The starting design is an antibody Fv set against cold shock protein CspA from Pseudomonadota. Its heavy chain (HC) and light chain (LC) are each numbered sequentially.

Target sequence: MAMGIVKWFNSSKGYGFIRPDDGSADVFVHISAVEKAGYATLEEGARVSYEIKAGRSGKTSAEDLRVG

Starting design: VH: QVQLVQSGAEVKKPGASVKVSCKASGYTEDDGRDNWVRQAPGQGLEWMGWIALDFDSTNYAQKVQGRVTMTADTSTSTAYMDLRSLRSDDTAVYYCARRIFTESGGEKIVWGQGTTVTVSS VL: DIVMTQTPLSLSVTPGQPASISCKSSQSLLASDGINYLYWYLQKPGQPPQLLIYKASNRASGVPDRFSGSGSGTDFTLKISRVEAEDVGIYYCMQMVQLPFTFGQGTKVEIK

Modelled complex:
């Protein structure tokens, strides 16, 4: 489980980025993960926990999101 | 222009399964999801779920949870909806839909033409 | 589940006259970003639905300016300033603020 801050999220484009607390590279987050967590969008600056997972294309993204 | 073309009409008996396909043609930015919506004869629209096309992620409406599987084949730009253990009240037109972005930055939702599934004993 | 309630369920309108459709939700559609995730569709006879209004008040590309959406929170309205023959069909509101996404029961608009 990783922790970070939502850098930005665009619900119209369907993605955004999380800035990890540990200073590693920004983590991509897709709207599907946001909706699964119960949200329509993520607010810039929100604190989130997540898991990093690879998808079918080999791209990594944040999953199992929780705000707070 | 993006178009979603669905597979043809199906007639099924109760207890059978149906697999509806939805092929995307044309290219544009989208939100990376394919939604499925159905409409029983003379009734309104009912959202069934979505699949994230580039990720192994789905979400299904509770009414069909356990009976539906949504999959995608990105090499053919085709999404699939497989509904099992069919009942007569699954008789409906089944639509796929995607949210896409216009050149001016607006939103549009593209719908397939619909696939009629008739379940009769 | 968020219940979406449309009124009226049926409208008969003289061509050229305005029409107004209400959509009320059982929970707020206003997300933390200040946006209402409320969508309006028209389903013309024999056709799939088509998007008219996204995020409560934005007209989709190609939608005539006689269509307008308004409202916030739980109360939303679609207005047609001058109904034309091509506007006949069933109008649906839909929320995309939380899963499962849900539709109103529809409003049938006919020409009198």
């Amino acid at each position: 489980m990783a922790m970070g801050i939502v850098k930005w999220f665009n619900s119209s484009k369907g993605y955004g980025f999380i800035r990890p607390d540990d200073g590693s590279a920004d983590v991509f987050v897709h709207i599907s993960a946001v909706e699964k967590a119960g949200y329509a969008t993520l607010e810039e600056g929100a604190r989130v926990s997540y898991e990093i997972k690879a998808g079918r294309s080999g791209k990594t993204s944040a999953e199992d999101l929780r705000v707070g | 222009q993006v178009q979603l073309v669905q597979s043809g009409a199906e007639v099924k008996k109760p207890g059978a399964s149906v697999k509806v396909s939805c092929k995307a043609s044309g290219y544009t930015e989208d939100d990376g999801r394919d939604n499925w919506v159905r409409q029983a004869p003379g009734q309104g629209l009912e959202w069934m779920g979505w699949i994230a096309l580039d990720f192994d992620s789905t979400n299904y409406a509770q009414k069909v949870q356990g009976r539906v599987t949504m999959t995608a084949d990105t090499s053919t730009s085709t999404a699939y909806m497989d509904l099992r253990s069919l009942r007569s009240d699954d008789t409906a037109v089944y639509y796929c839909a995607r949210r896409i972005f216009t050149e001016s930055g607006g939103e549009k939702i593209v719908w397939g033409q619909g696939t009629t599934v008739t379940v009769s004993s | 589940d968020i219940v979406m309630t449309q009124t009226p369920l049926s409208l008969s309108v003289t061509p050229g006259q305005p029409a107004s459709i209400s959509c009320k939700s059982s929970q707020s559609l206003l997300a933390s970003d200040g946006i209402n995730y409320l969508y309006w569709y028209l389903q013309k006879p024999g056709q799939p639905p088509q998007l008219l209004i996204y995020k409560a008040s934005n007209r989709a590309s190609g939608v005539p300016d006689r269509f307008s959406g308004s409202g916030s929170g739980t109360d939303f309205t679609l207005k047609i300033s001058r109904v034309e023959a091509e506007d006949v069909g069933i109008y649906y509101c839909m929320q995309m603020v939380q899963l499962p996404f849900t539709f109103g029961q529809g409003t049938k608009v006919e020409i009198k």

HC CDR-H2 lies against target F28 and H30 and reaches the loop at target R56, while CDR-H3 and CDR-L1 meet the target's S11 to K13 loop. Both chains converge on target E35, in a helix. All structures and binding effects described here are predicted by computation, and none has been measured.

## HC position 55

What happens when HC F55N puts a small amide in CDR-H2? The variant is predicted to bind far more weakly, so the starting design remains the current lead. The phenylalanine rests against target F28, H30 and S61, whereas with asparagine the complex cannot be modelled reliably. This aromatic patch probably needs a ring to cover it.

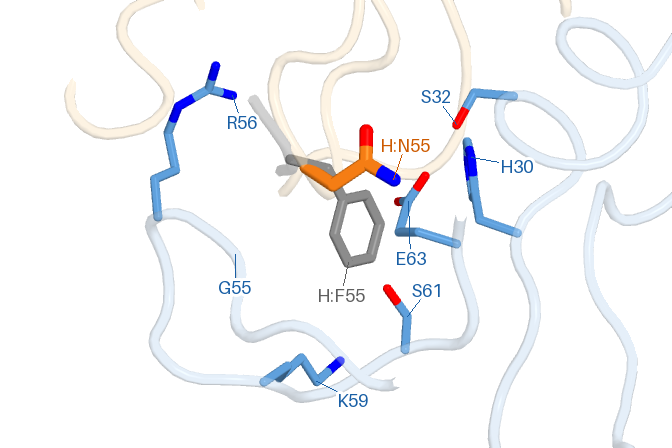
HC F55N laid onto the starting pose near target H30 and S61, with the old side chain gray, the new orange and target residues blue. Throughout, dashed lines are the polar contacts of just the one model drawn; the text follows the consensus of the predictions, so the two can differ.

## HC position 53

And if HC L53A shortens a nearby side chain? This is predicted to be very helpful, and it is carried forward. The position's backbone hydrogen bond to target R56 fades to a graze. HC D31 loses its backbone bond to target H30, while HC E103 gains a hydrogen bond to target Y15. Removing leucine may let the loops settle differently.

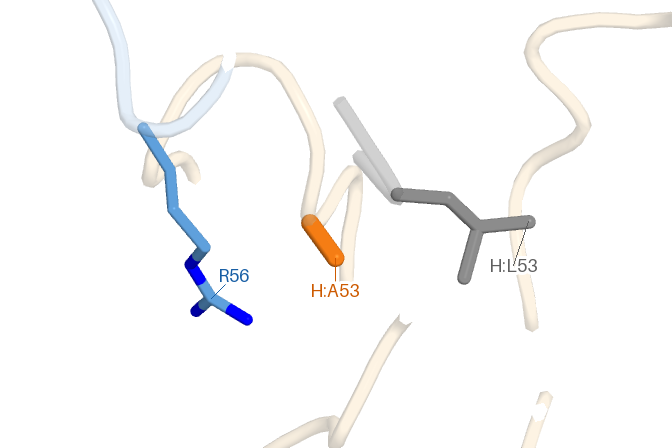
HC L53A beside target R56.

## LC position 99

How does the same change fare in CDR-L3, as LC L99A? It is expected to reduce affinity and is set aside. Leucine leans on target E35, but alanine makes no lasting contact, probably for lack of reach. HC W50 picks up packing against that glutamate, and HC S57 loses a hydrogen bond to target K36.

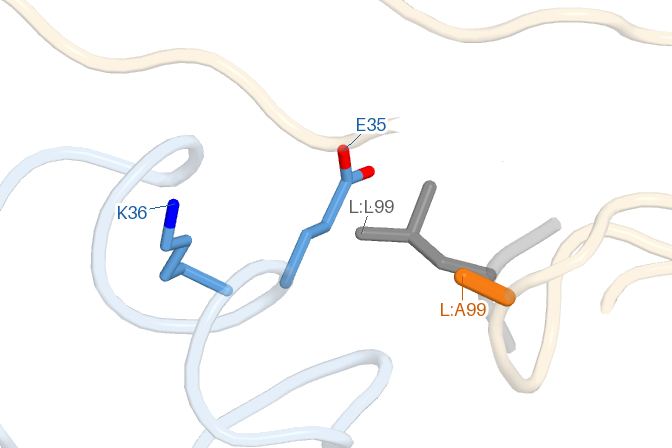
LC L99A near target E35 and K36.

## HC position 102

What does HC T102Q do in CDR-H3? It is predicted to be harmless, without displacing the current lead. Threonine only brushes target S12 and K13, while glutamine forms a hydrogen bond to S12. That bond joins two backbones, so it makes no direct use of the new amide.

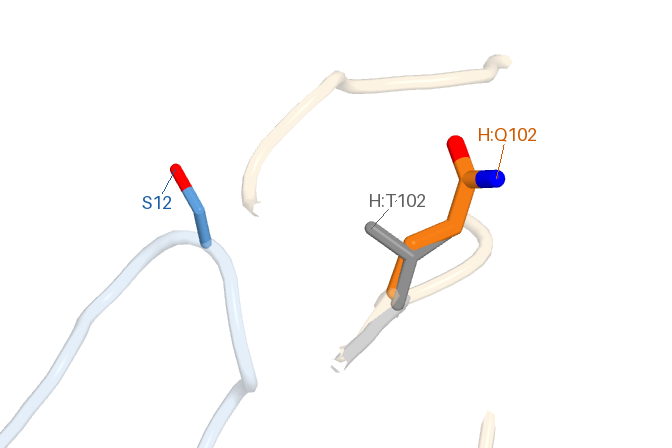
HC T102Q beside target S12.

## HC position 54

How does CDR-H2 respond to the hydrophobic substitution HC D54I? The result is computed to be unfavorable, and aspartate stays. The backbone bond to target R56 survives, but HC D56 loses its salt bridge to that arginine. A branched, nonpolar side chain may disturb its neighbors in the loop.

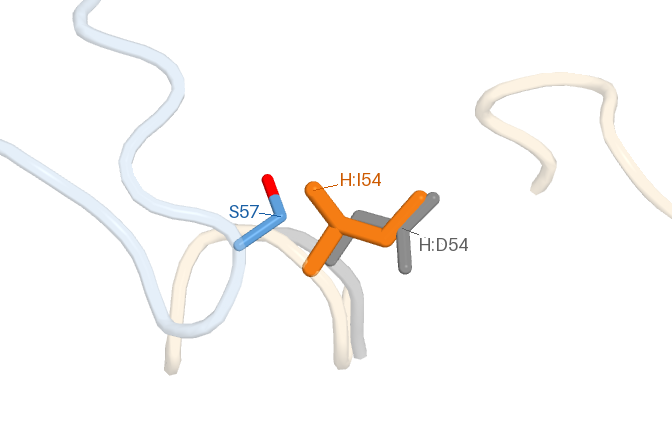
HC D54I near target S57.

## HC position 57

What about HC S57V, further along CDR-H2? This variant is predicted to bind more weakly and is dropped. Serine hydrogen bonds to target K36, whereas valine can only lie against it, and HC D54 loses its backbone bond to target R56. A hydroxyl seems the better partner for the lysine's charged tip.

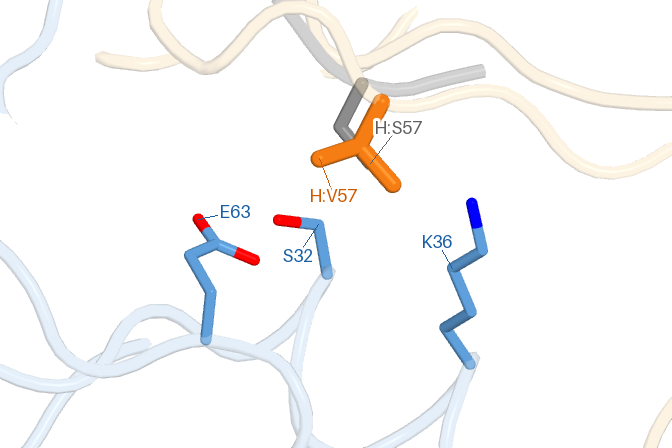
HC S57V among target S32, K36 and E63.

## HC position 32

What follows when HC G32H adds a side chain to CDR-H1? It is expected to enhance affinity, and the variant becomes the current lead. Neither residue holds a contact with the target, and HC D54 loses its backbone bond to target R56, so the contacts do not explain the gain. Replacing flexible glycine might steady the loop.

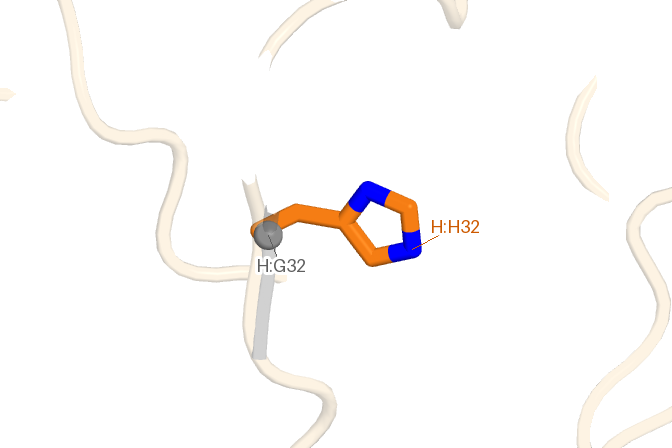
HC G32H, with no target residue near enough to draw.

## HC position 101

Does the hydroxyl added by HC F101Y matter in CDR-H3? Predicted binding hardly changes, and phenylalanine stays. Either ring sits against target K13, G14 and I31, suggesting that the ring does the work. HC D54 regains its backbone bond to target R56, while HC D56 stops packing there and HC R99 loses a salt bridge to target E35.

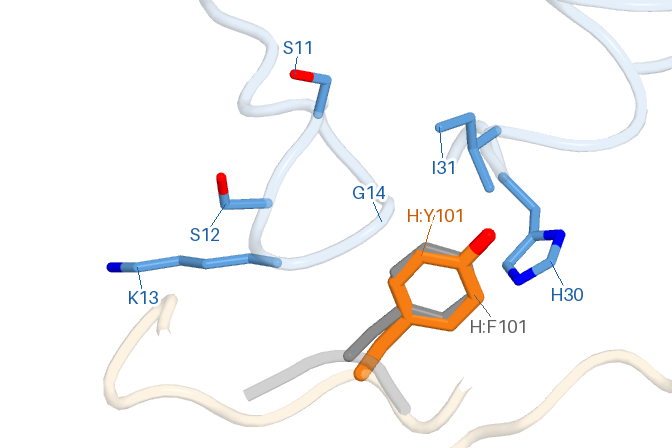
HC F101Y against target K13, G14 and I31.

## HC positions 31 and 33

What if HC D31N and HC R33Q turn two CDR-H1 charges into amides? The pair is computed to be favorable, and both join the current lead. Asparagine keeps aspartate's hydrogen bond to target H30 and adds one to the backbone of target K13. Glutamine trades arginine's salt bridge with target E35 for hydrogen bonds to target S32 and E35.

Amides both donate and accept hydrogen bonds, which may suit this polar surface, though neither substitution can be credited alone.

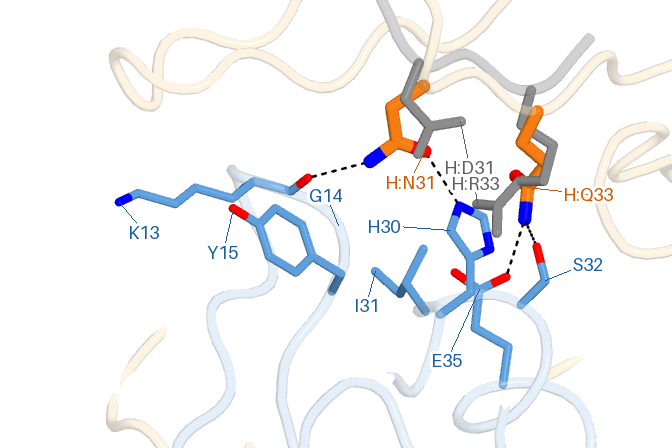
HC D31N and R33Q with target K13, H30, S32 and E35.

## HC positions 99 and 103

And if HC R99Q and HC E103W remove two charges from CDR-H3? Together they are predicted to be very harmful, and neither is kept. Arginine had formed a salt bridge with target E35, and glutamate had engaged target K13 and Y15. The binder now sits differently, with glutamine skimming target K13 and Y15 and tryptophan against target A25. The lost charge pairs probably helped set the pose, but their shares cannot be separated.

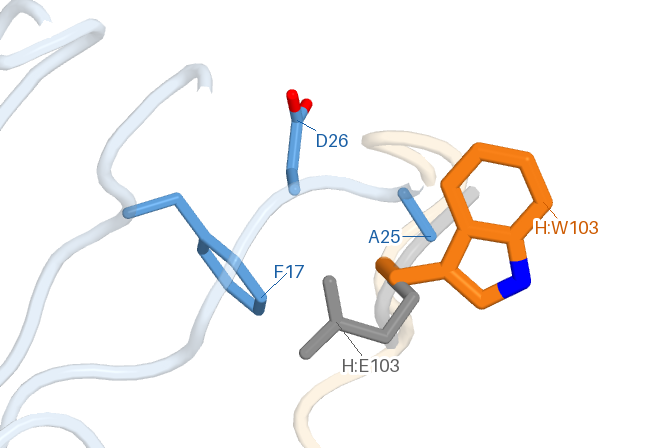
HC E103W near target F17, A25 and D26, with the earlier binder laid onto the variant's pose.

## HC position 58 and LC position 35

What comes of pairing HC T58Q in CDR-H2 with LC I35L in CDR-L1? The computed effect is neutral, leaving the current lead in place. HC position 58 bonds to target K36 through its backbone, which either residue can supply. The LC substitution gives up only a faint touch on target S11.

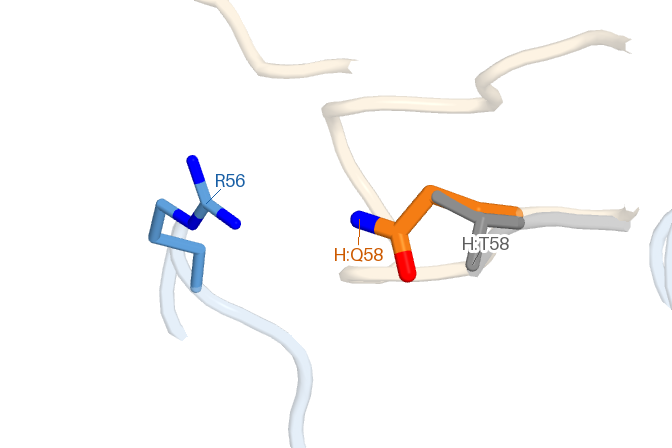
HC T58Q near target R56.

## HC position 54 and LC position 32

How about HC D54N in CDR-H2 with LC S32T in CDR-L1? They are predicted to be harmless but are not adopted. Asparagine grazes target R56 much as aspartate does, and threonine keeps serine's contact with target E43. Both remain small and polar, which may explain the tolerance, although HC F55 loses touch with target S61.

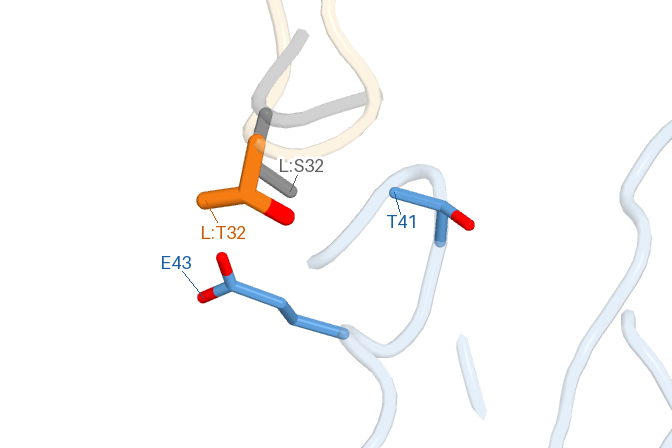
LC S32T beside target T41 and E43.

## HC position 55 again

What does HC F55Y do in CDR-H2? Expected affinity is about the same, so phenylalanine is retained. Tyrosine covers the same target F28, H30 and S61 and also reaches target K59. Set beside the asparagine variant, this suggests that the aromatic ring is what counts.

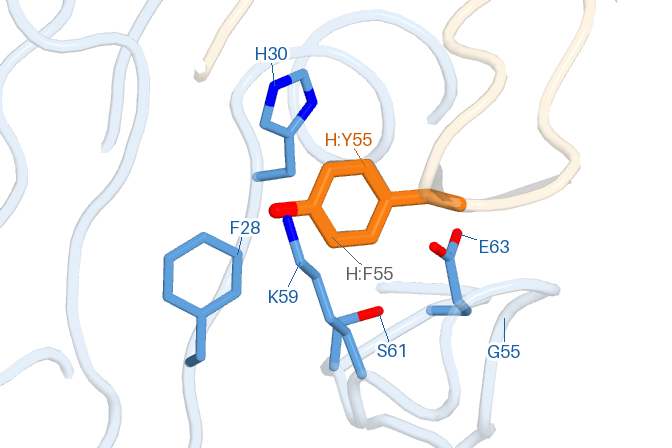
HC F55Y with target F28, H30, K59 and S61.

## HC position 32 again

Does exchanging rings in CDR-H1, through HC H32Y, make a difference? It is computed to be neutral, and histidine stays. Both residues merely skim target H30, which fits the idea that this position acts through loop shape.

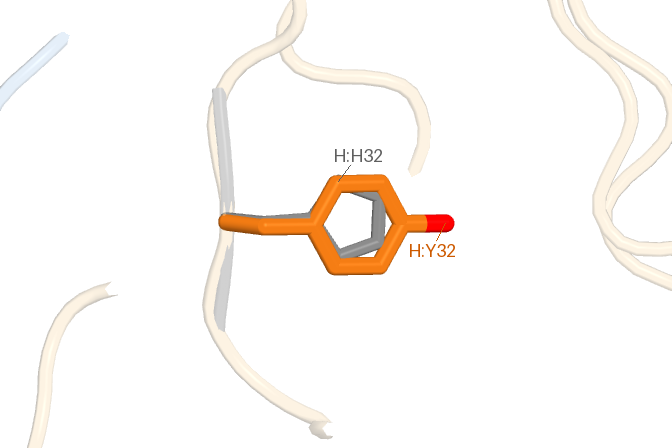
HC H32Y, with no target residue within drawing distance.

## HC position 53 and LC position 99

What do the prolines HC A53P and LC L99P bring to CDR-H2 and CDR-L3? Weaker binding is predicted, so the current lead stands. The LC proline still meets target E35, but the HC proline loses alanine's backbone bond to target R56, and HC S57 releases target K36. New backbone bonds elsewhere apparently do not compensate. Proline restricts the backbone and lacks an amide hydrogen, and either substitution could be responsible.

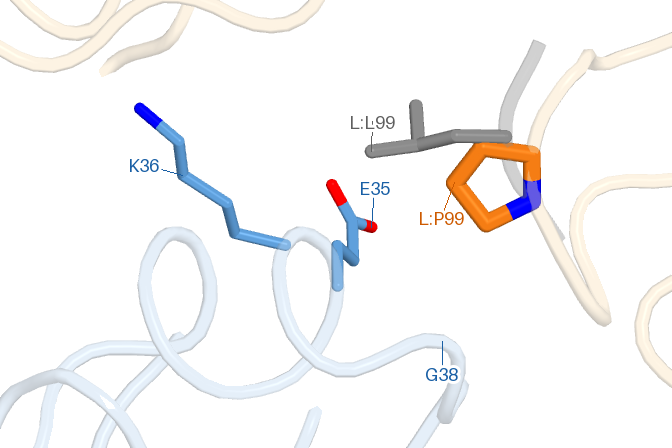
LC L99P near target E35, K36 and G38.

## LC position 32

What if LC S32K places a positive charge in CDR-L1? Affinity is expected to hold level, and serine remains. Lysine lies against target E43 as serine does, without forming a salt bridge. Opposite charges need not pair just because they are close.

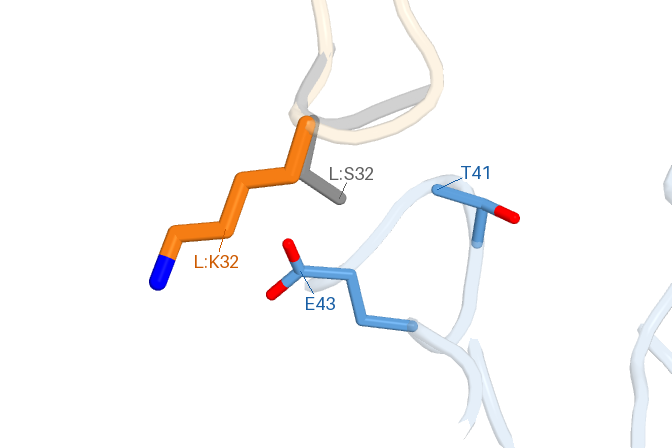
LC S32K beside target T41 and E43.

## HC positions 52 and 53

How does CDR-H2 take the larger residues of HC A52H and HC A53Y? The pair is predicted to be harmless, but both alanines stay. Histidine turns faint contacts with target H30 and S32 into packing and a hydrogen bond to H30, while tyrosine keeps the backbone bond to target R56. Losses may offset the gains, since HC F55 leaves target H30 and HC W50 leaves target K36.

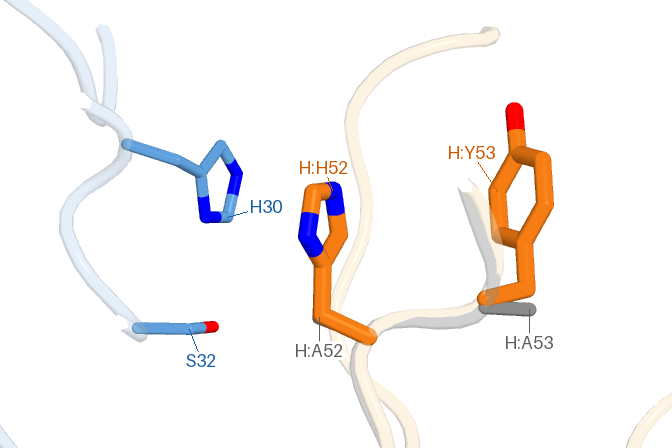
HC A52H and A53Y with target H30 and S32.

## LC position 55

What is the effect of LC K55T in CDR-L2? Predicted binding is essentially unchanged, as is the current lead. Lysine hydrogen bonds to target S11 and S12, while threonine makes no stable contact. Those bonds may be worth little more than the bonds to water they replace.

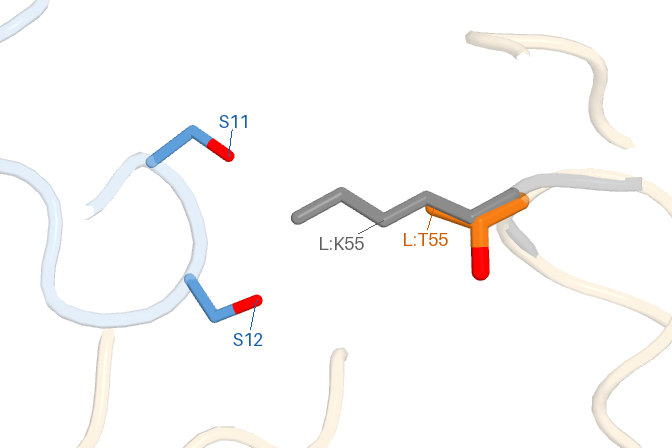
LC K55T near target S11 and S12.

## What CspA asks of a binder

The best design overall carries HC D31N, G32H, R33Q and L53A, and is predicted to bind far more tightly than the start.

Its sequence: VH: QVQLVQSGAEVKKPGASVKVSCKASGYTEDNHQDNWVRQAPGQGLEWMGWIAADFDSTNYAQKVQGRVTMTADTSTSTAYMDLRSLRSDDTAVYYCARRIFTESGGEKIVWGQGTTVTVSS VL: DIVMTQTPLSLSVTPGQPASISCKSSQSLLASDGINYLYWYLQKPGQPPQLLIYKASNRASGVPDRFSGSGSGTDFTLKISRVEAEDVGIYYCMQMVQLPFTFGQGTKVEIK

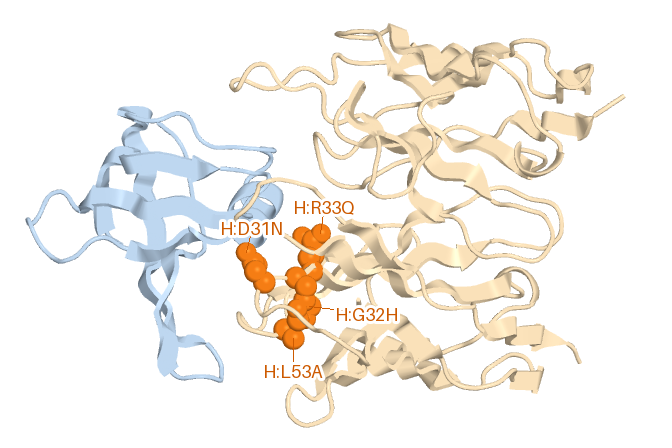
The whole final complex, with the target pale blue, the binder pale orange and side chains that differ from the start as orange spheres.

The predictions favor an aromatic ring at HC 55 over target F28 and H30, and accept phenylalanine or tyrosine at HC 101. Along the target's helix, they favor leucine at LC 99 against E35 and serine at HC 57 for K36. They prefer the amide pair at HC 31 and 33, but the charged pair HC R99 and E103 facing target E35 and K13.

Positions with little side-chain contact matter too. HC 32 does better with histidine or tyrosine than with glycine, and HC 54 suits a small polar residue. At HC 53, alanine is strongly preferred to leucine, though size alone cannot be the reason, since tyrosine is tolerated alongside HC A52H.

The predictions argue against removing the HC 55 ring, trimming LC 99 to alanine, or putting branched hydrophobic residues at HC 54 or 57. They also disfavor the paired prolines at HC 53 and LC 99, and the joint replacement of HC R99 and E103.